Q: The target is DarP, a dual-action ribosomal maturation protein from Pseudomonadota: MHNESEAPEDEFEEGPSKSEVKRQMLALQALGDKLTRLKDKELARIPIDSERLMEAIIETRNIRSNSARKRHMQYIGKLMRDVDAAAVEAALDALHKPARDANARFHELEELRDEVLEAGVSGVEKVLALWPQADRQQLRQLVLQAQREQKNNKPPAASRKLFRYLRELQEDH

The starting nanobody, numbered sequentially along its chain, is: DVQLQESGGGLVQAGGSLRLSCAASGSFSSFKSGGWWRQAPGKEREFVARIWKSGVSLLADSVKGRFTISIDSAENTLALQMNRLKPEDTAVYYCFAGPREEYWGQGTQVTVSS

Structure prediction before any mutation:
């Protein structure tokens, strides 16, 4: 029955207060709690670099005591200090949007490669419109070689090189 | 640059086993985290498994108890052991690496016949 948590005294203090620090810590603990409620396929999409944090999140599934769970959630909150909370929040927000993940970009590149090969040398201009920094001469040579491979039923070595080059361009923005 | 290459795919009868491997080369020094996604014809991509260097792993519910993921730091490879395979496991399996899935392989076909 102690109702001390929201005492006005903390609101009267200037600058960063003990009350503000506690709110930041509680926000990190709440964010960590959201992570513990995710299904594995959702959790796999969150950019968590910390192995210790990932272990702690997974370990919550074996905790049955309410008091032990509460202590464990505080521990997770401490581990959250070392992660990029903004990146985690962005990834959580993205869970309910159509997937525009690395897999989708990979297949978009496959479609682009096939489109460029079909268009031939004129497809080089499409790539340059997307990435002006691309090497026109290298693209042209790859496209022509890949088309020869297709015509002669040869292994698609140039087609694979073209795909890798397109991926490099995309990664460089 | 970093290159990931999958191997070990193929045709297997239902109930059989396959072991996929993912080797990293180039400037990639070691796996911190890596895993597998798969895509069956006409379906969206599906998470399969992910592992961290410590051995902590996540698996999709559809493969728990049948698949095991591991890292071999000495070989700088990632492996997916697939047991009791079902026709529903038929897909192209893609290896990935990095905490933000920065690196991807080209995929390896797994076909499970009934």

A: All structures and binding effects here are predictions; none is measured.

Q: Do S57L and L59M in CDR2 improve binding, or are they a liability?

A: They improve predicted binding greatly and give the running best. Binder Met59 makes a backbone hydrogen bond to target Asp40, which leucine only grazed, while position 57 stays peripheral. The binder also repositions, so neither replacement earns sole credit.

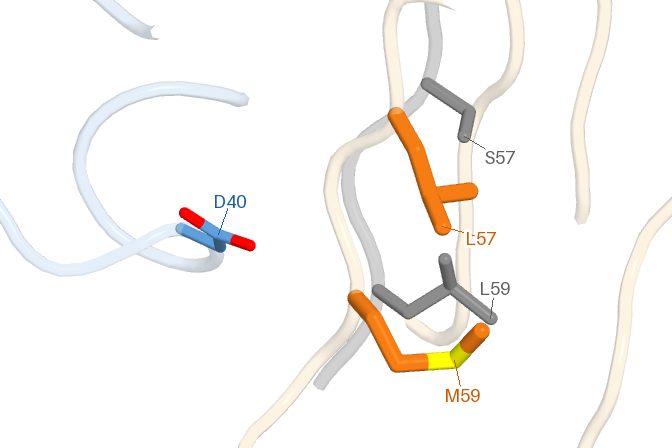
S57L and L59M near target Asp40, with old side chains gray, new ones orange and target residues blue. Only one of the repeated predictions is pictured each time, with dashes for its possible hydrogen bonds; the text counts only contacts that most of the models share.

Q: Would P99R and R100N in CDR3 leave it binding any differently from the running best?

A: Yes, far more weakly in the prediction. The salt bridge to target Asp49 passes from binder position 100 to Arg99, and Asn100 finds no lasting partner. The pose shifts and binder Asp61 loses its bridge to target Lys39, which may contribute.

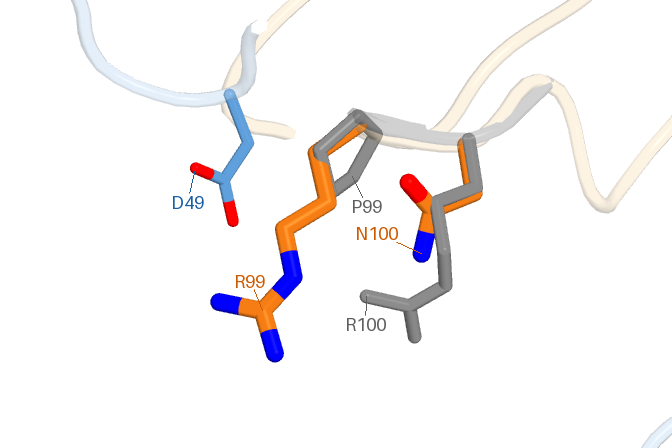
P99R and R100N near target Asp49, with the old binder laid onto the new pose.

Q: Is binding impaired by S54K in CDR2 with P99V?

A: Not at all; it's predicted to be enhanced, and both carry forward. Binder Val99 rests against target Pro47, Ile48 and Asp49, a loop proline hardly reached. Binder Lys54 lies against target Glu51 and, like serine, hydrogen-bonds to it, here through its backbone. Closer packing in a shifted pose plausibly helps.

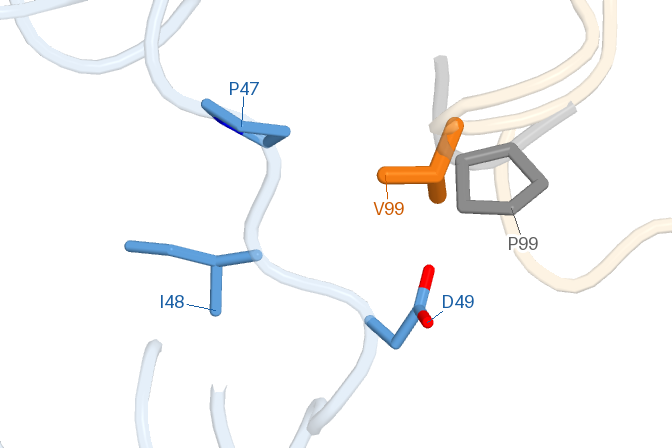
P99V near target Pro47, Ile48 and Asp49, with the old binder laid onto the new pose.

Q: Do R50N and L57A in CDR2 reduce affinity?

A: Yes, predicted affinity falls sharply. Binder Arg50 hydrogen-bonds to the backbone of target Ala44, whereas the shorter asparagine merely touches that residue. Binder Ala57 loses a faint contact with target Ile58, and the pose moves. Arginine's reach may matter.

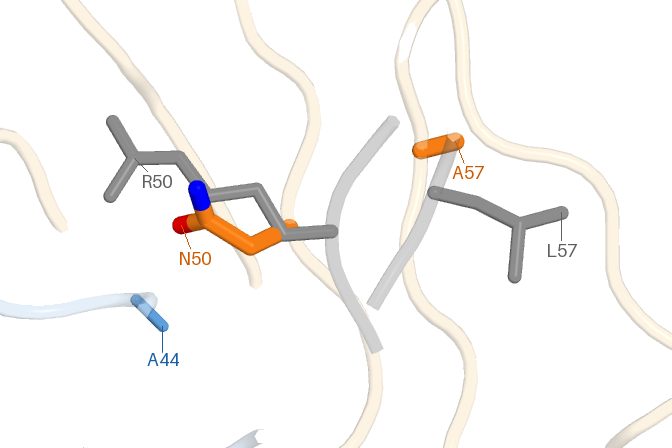
R50N and L57A with target Ala44.

Q: Do V56A in CDR2 and Y103F in CDR3 make it bind better?

A: No, modelled binding stays about the same, so the running best stands. Binder Ala56 gives up target Met54 and Glu55 but keeps its backbone bond to Glu51. Binder Phe103 meets target Phe106 as tyrosine did, suggesting the hydroxyl is dispensable.

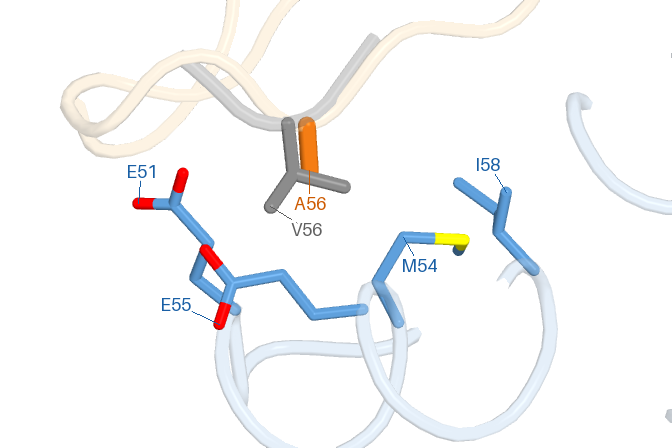
V56A near target Glu51, Met54, Glu55 and Ile58.

Q: Would it bind better or worse after K54I and R100L?

A: Neither; it's expected to be similar. Binder Ile54 keeps the backbone bond to target Glu51, and binder Leu100 trades a salt bridge with target Asp49 for packing. Neither positive charge seems essential.

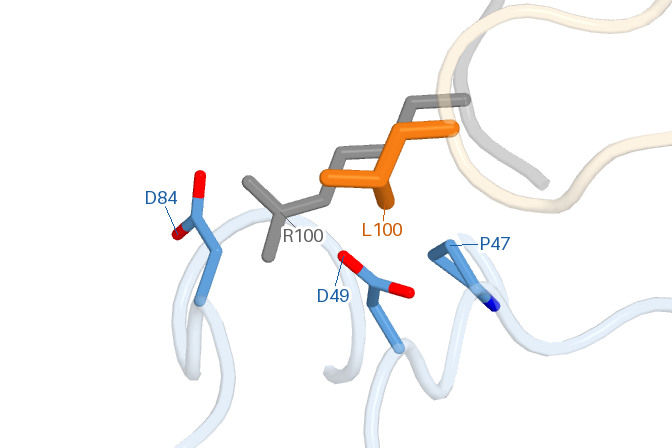
R100L near target Pro47, Asp49 and Asp84.

Q: Do G55E in CDR2 and R100M help, or are they a liability?

A: They're a large predicted liability. Binder Gly55 had a backbone bond to target Glu51, and binder Arg100 a bridge to target Asp49; the variant cannot be placed reliably. Glutamate might crowd or repel Glu51, but that is conjecture.

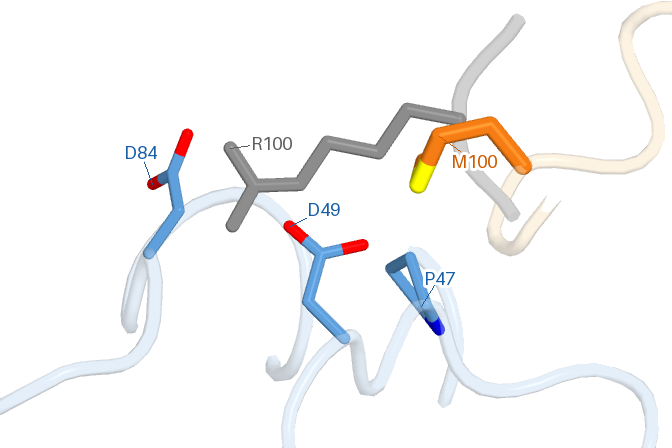
R100M near target Pro47, Asp49 and Asp84, with the variant laid onto the earlier pose.

Q: Would L58F in CDR2 with V99I change binding?

A: Yes, it's predicted to be far weaker. Binder Leu58 nestles among target Asp40, Leu43, Ala44, Met54 and Ile58, while binder Val99 fits against the target's Pro47 loop. Larger side chains may not fit, though no trustworthy pose emerges to show it.

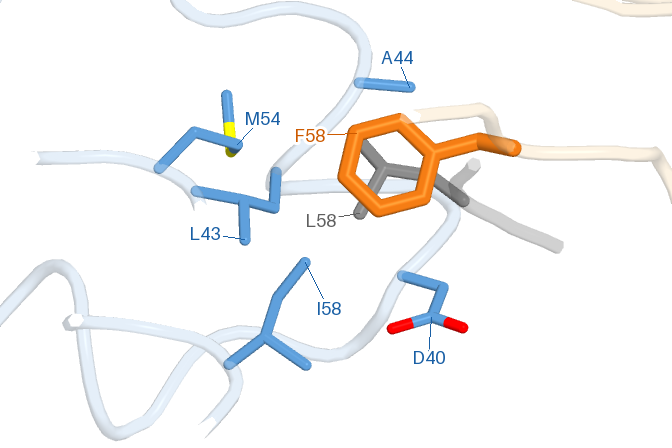
L58F near target Asp40, Leu43, Ala44, Met54 and Ile58.

Q: Is binding impaired by L58M and R100K?

A: No, predicted binding is preserved. Binder Met58 keeps leucine's partners except target Ile58, so a flexible hydrophobic chain appears acceptable. Binder Lys100 only brushes target Asp49, losing the salt bridge.

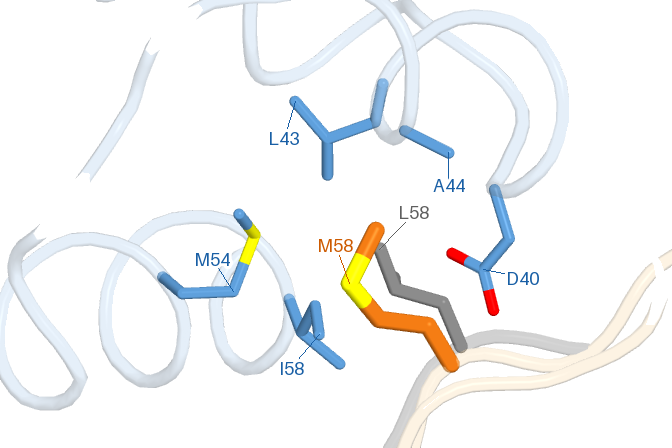
L58M near target Asp40, Leu43, Ala44, Met54 and Ile58.

Q: Do K53H in CDR2 and Y103E reduce affinity?

A: Yes, they reduce computed affinity. Binder position 53 skims target Glu51 either way. Binder Glu103 gains a salt bridge to target Arg164 but abandons Phe106, suggesting the charge pair doesn't repay the lost aromatic packing.

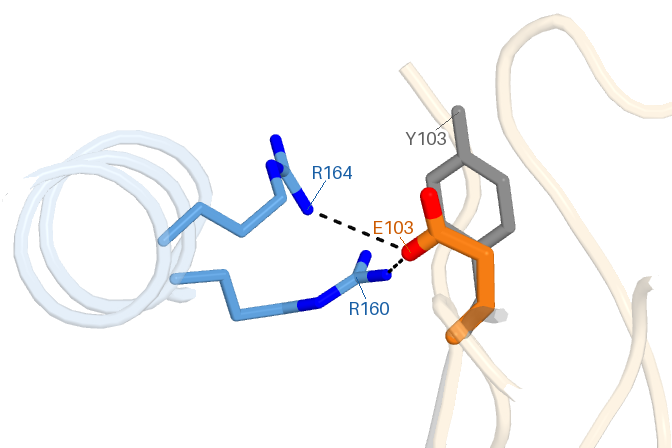
Y103E near target Arg160 and Arg164, with the old binder laid onto the new pose.

Q: Do R50I and R100K make it bind better?

A: No, it's predicted to bind much worse. Binder Ile50 touches target Ala44 without arginine's hydrogen bond, binder Lys100 loses target Asp49, and the pose shifts. Since R100K was tolerated in an earlier round, suspicion falls on position 50.

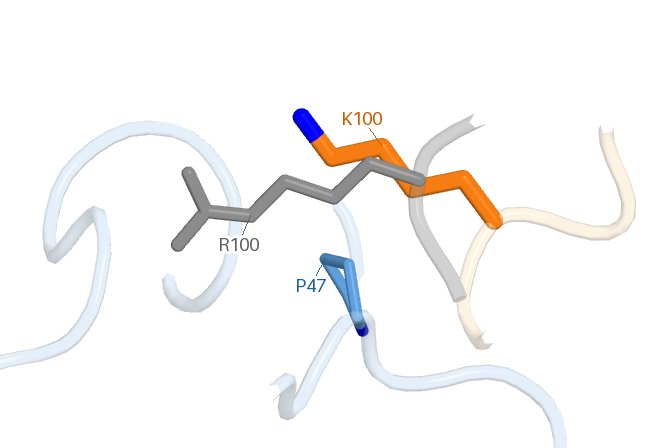
R100K near target Pro47, with the old binder laid onto the new pose.

Q: Would it bind better or worse after V99R and R100K?

A: Neither; the prediction is similar. Binder Arg99 only grazes target Asp49, giving up valine's packing on that loop, and binder Lys100 loses the salt bridge. The contacts don't explain why this costs so little.

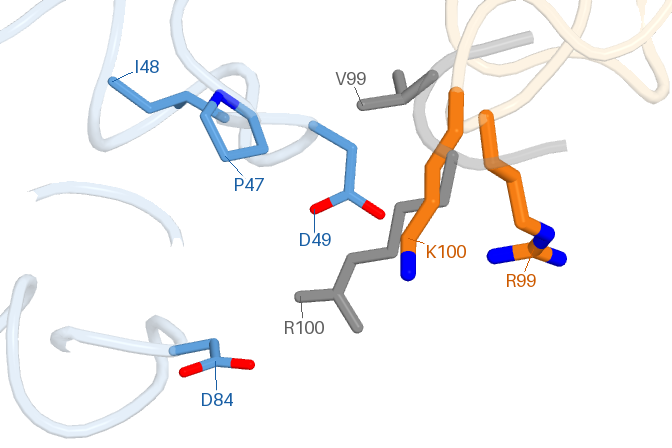
V99R and R100K near target Pro47, Ile48, Asp49 and Asp84.

Q: Do W52Y in CDR2 and L57A improve binding, or are they a liability?

A: They improve predicted binding and join the running best. Binder Tyr52 keeps tryptophan's packing against target Glu51 and Met54 and adds a hydrogen bond to the backbone of Ile48. Binder position 57 remains marginal, so tyrosine is the likelier contributor, though it isn't tested alone.

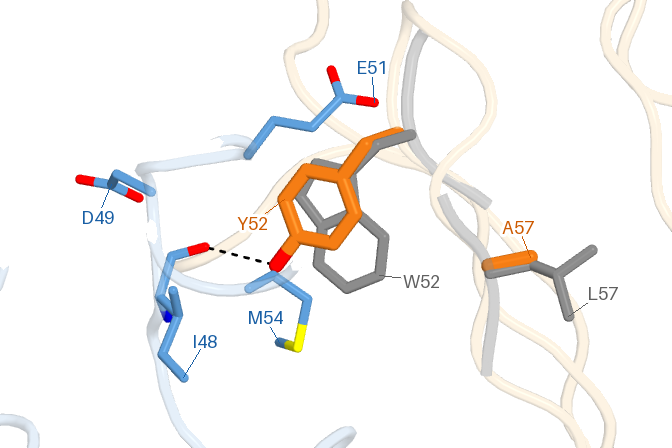
W52Y and L57A with target Ile48, Asp49, Glu51 and Met54.

Q: Would Y52W and V56L leave it binding any differently from the running best?

A: Yes, more weakly, as modelled. Yet binder Trp52 now retains the bond to target Ile48, and binder Leu56 adds target Ile58 to valine's contacts. The contacts leave the decline unexplained, and that bond alone cannot account for the previous round's gain.

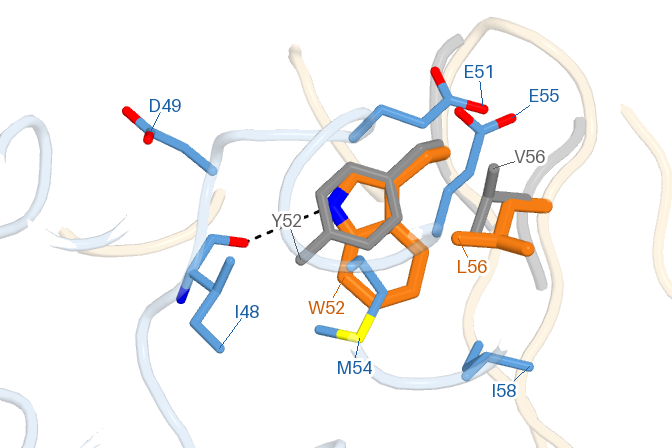
Y52W and V56L near target Ile48, Asp49, Glu51, Met54, Glu55 and Ile58.

Q: Is binding impaired by Y52F and V56P?

A: Yes, predicted binding is badly impaired. Binder Phe52 lacks the hydroxyl and loses the bond to target Ile48. Proline has no backbone NH, and binder positions 55 and 56 both lose their bonds to target Glu51. Either replacement could be responsible.

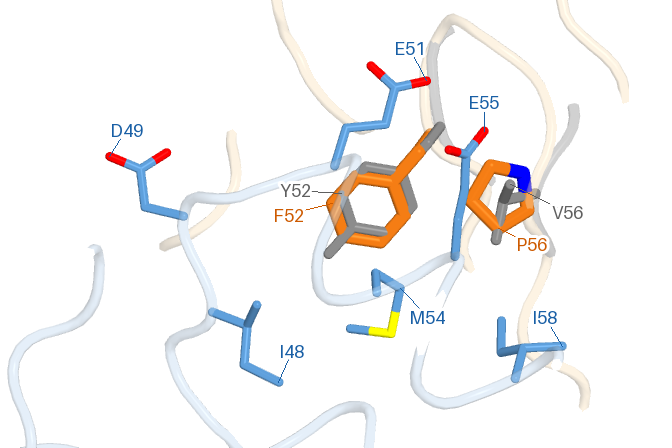
Y52F and V56P near target Ile48, Asp49, Glu51, Met54, Glu55 and Ile58.

Q: Does Y52R with E102K in CDR3 reduce affinity?

A: Yes, expected affinity drops steeply. The pair removes the ring of binder Tyr52 and reverses the charge of binder Glu102, whose backbone bonds to target Arg167. Lost packing or repulsion is plausible, but the variant's placement is too uncertain to tell.

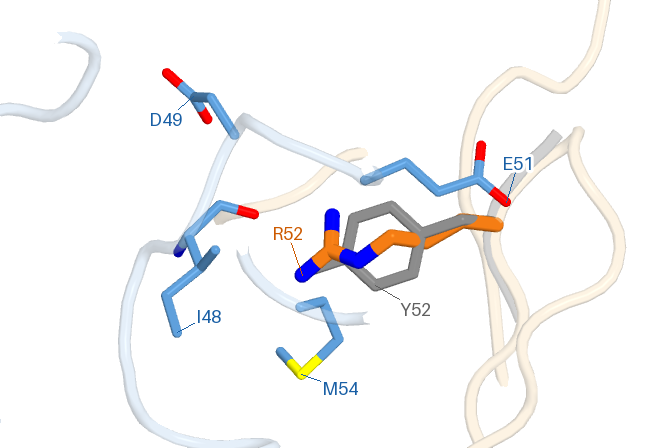
Y52R near target Ile48, Asp49, Glu51 and Met54, with the variant laid onto the earlier pose.

Q: Does L58V with E101A in CDR3 make it bind better?

A: No, it's predicted to bind worse. The binder's shorter Val58 keeps target Asp40 and Met54 but no longer reaches Leu43, Ala44 or Ile58. Binder Ala101 forfeits glutamate's salt bridge to target Arg164. Both losses may count.

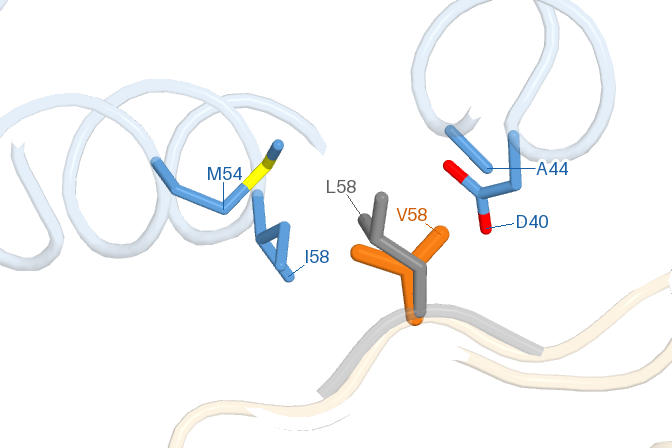
L58V near target Asp40, Ala44, Met54 and Ile58, with the old binder laid onto the new pose.

Q: Which design is best overall?

A: The one carrying W52Y, S54K, S57A, L59M and P99V relative to the start: DVQLQESGGGLVQAGGSLRLSCAASGSFSSFKSGGWWRQAPGKEREFVARIYKKGVALMADSVKGRFTISIDSAENTLALQMNRLKPEDTAVYYCFAGVREEYWGQGTQVTVSS

It is predicted to bind far better than the starting design, with a confidently modelled interface.

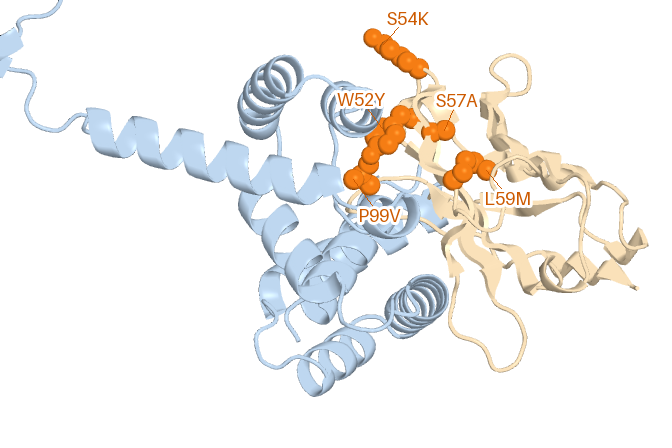
The final complex, with the target pale blue, the binder pale orange and side chains that differ from the start as orange spheres.

Q: What does this target want from a binder?

A: Because replacements come in pairs, single-position lessons are inferences. In binder CDR2, the predictions favor tyrosine at 52, for packing plus a hydrogen bond, and leucine or methionine at 58, against the target's hydrophobic helical patch. They favor keeping binder Arg50, along with backbone bonds from binder residues 53–56 to target Glu51 and from binder Met59 to target Asp40.

In CDR3, they favor an aromatic at 103 against target Phe106, and perhaps valine at 99 and glutamates at 101 and 102 near target Arg164 and Arg167. Binder positions 54, 57 and 100 are more forgiving.

The predictions argue against shortening binder Arg50, and against glutamate at 55, proline at 56, phenylalanine or arginine at 52, and phenylalanine or valine at 58.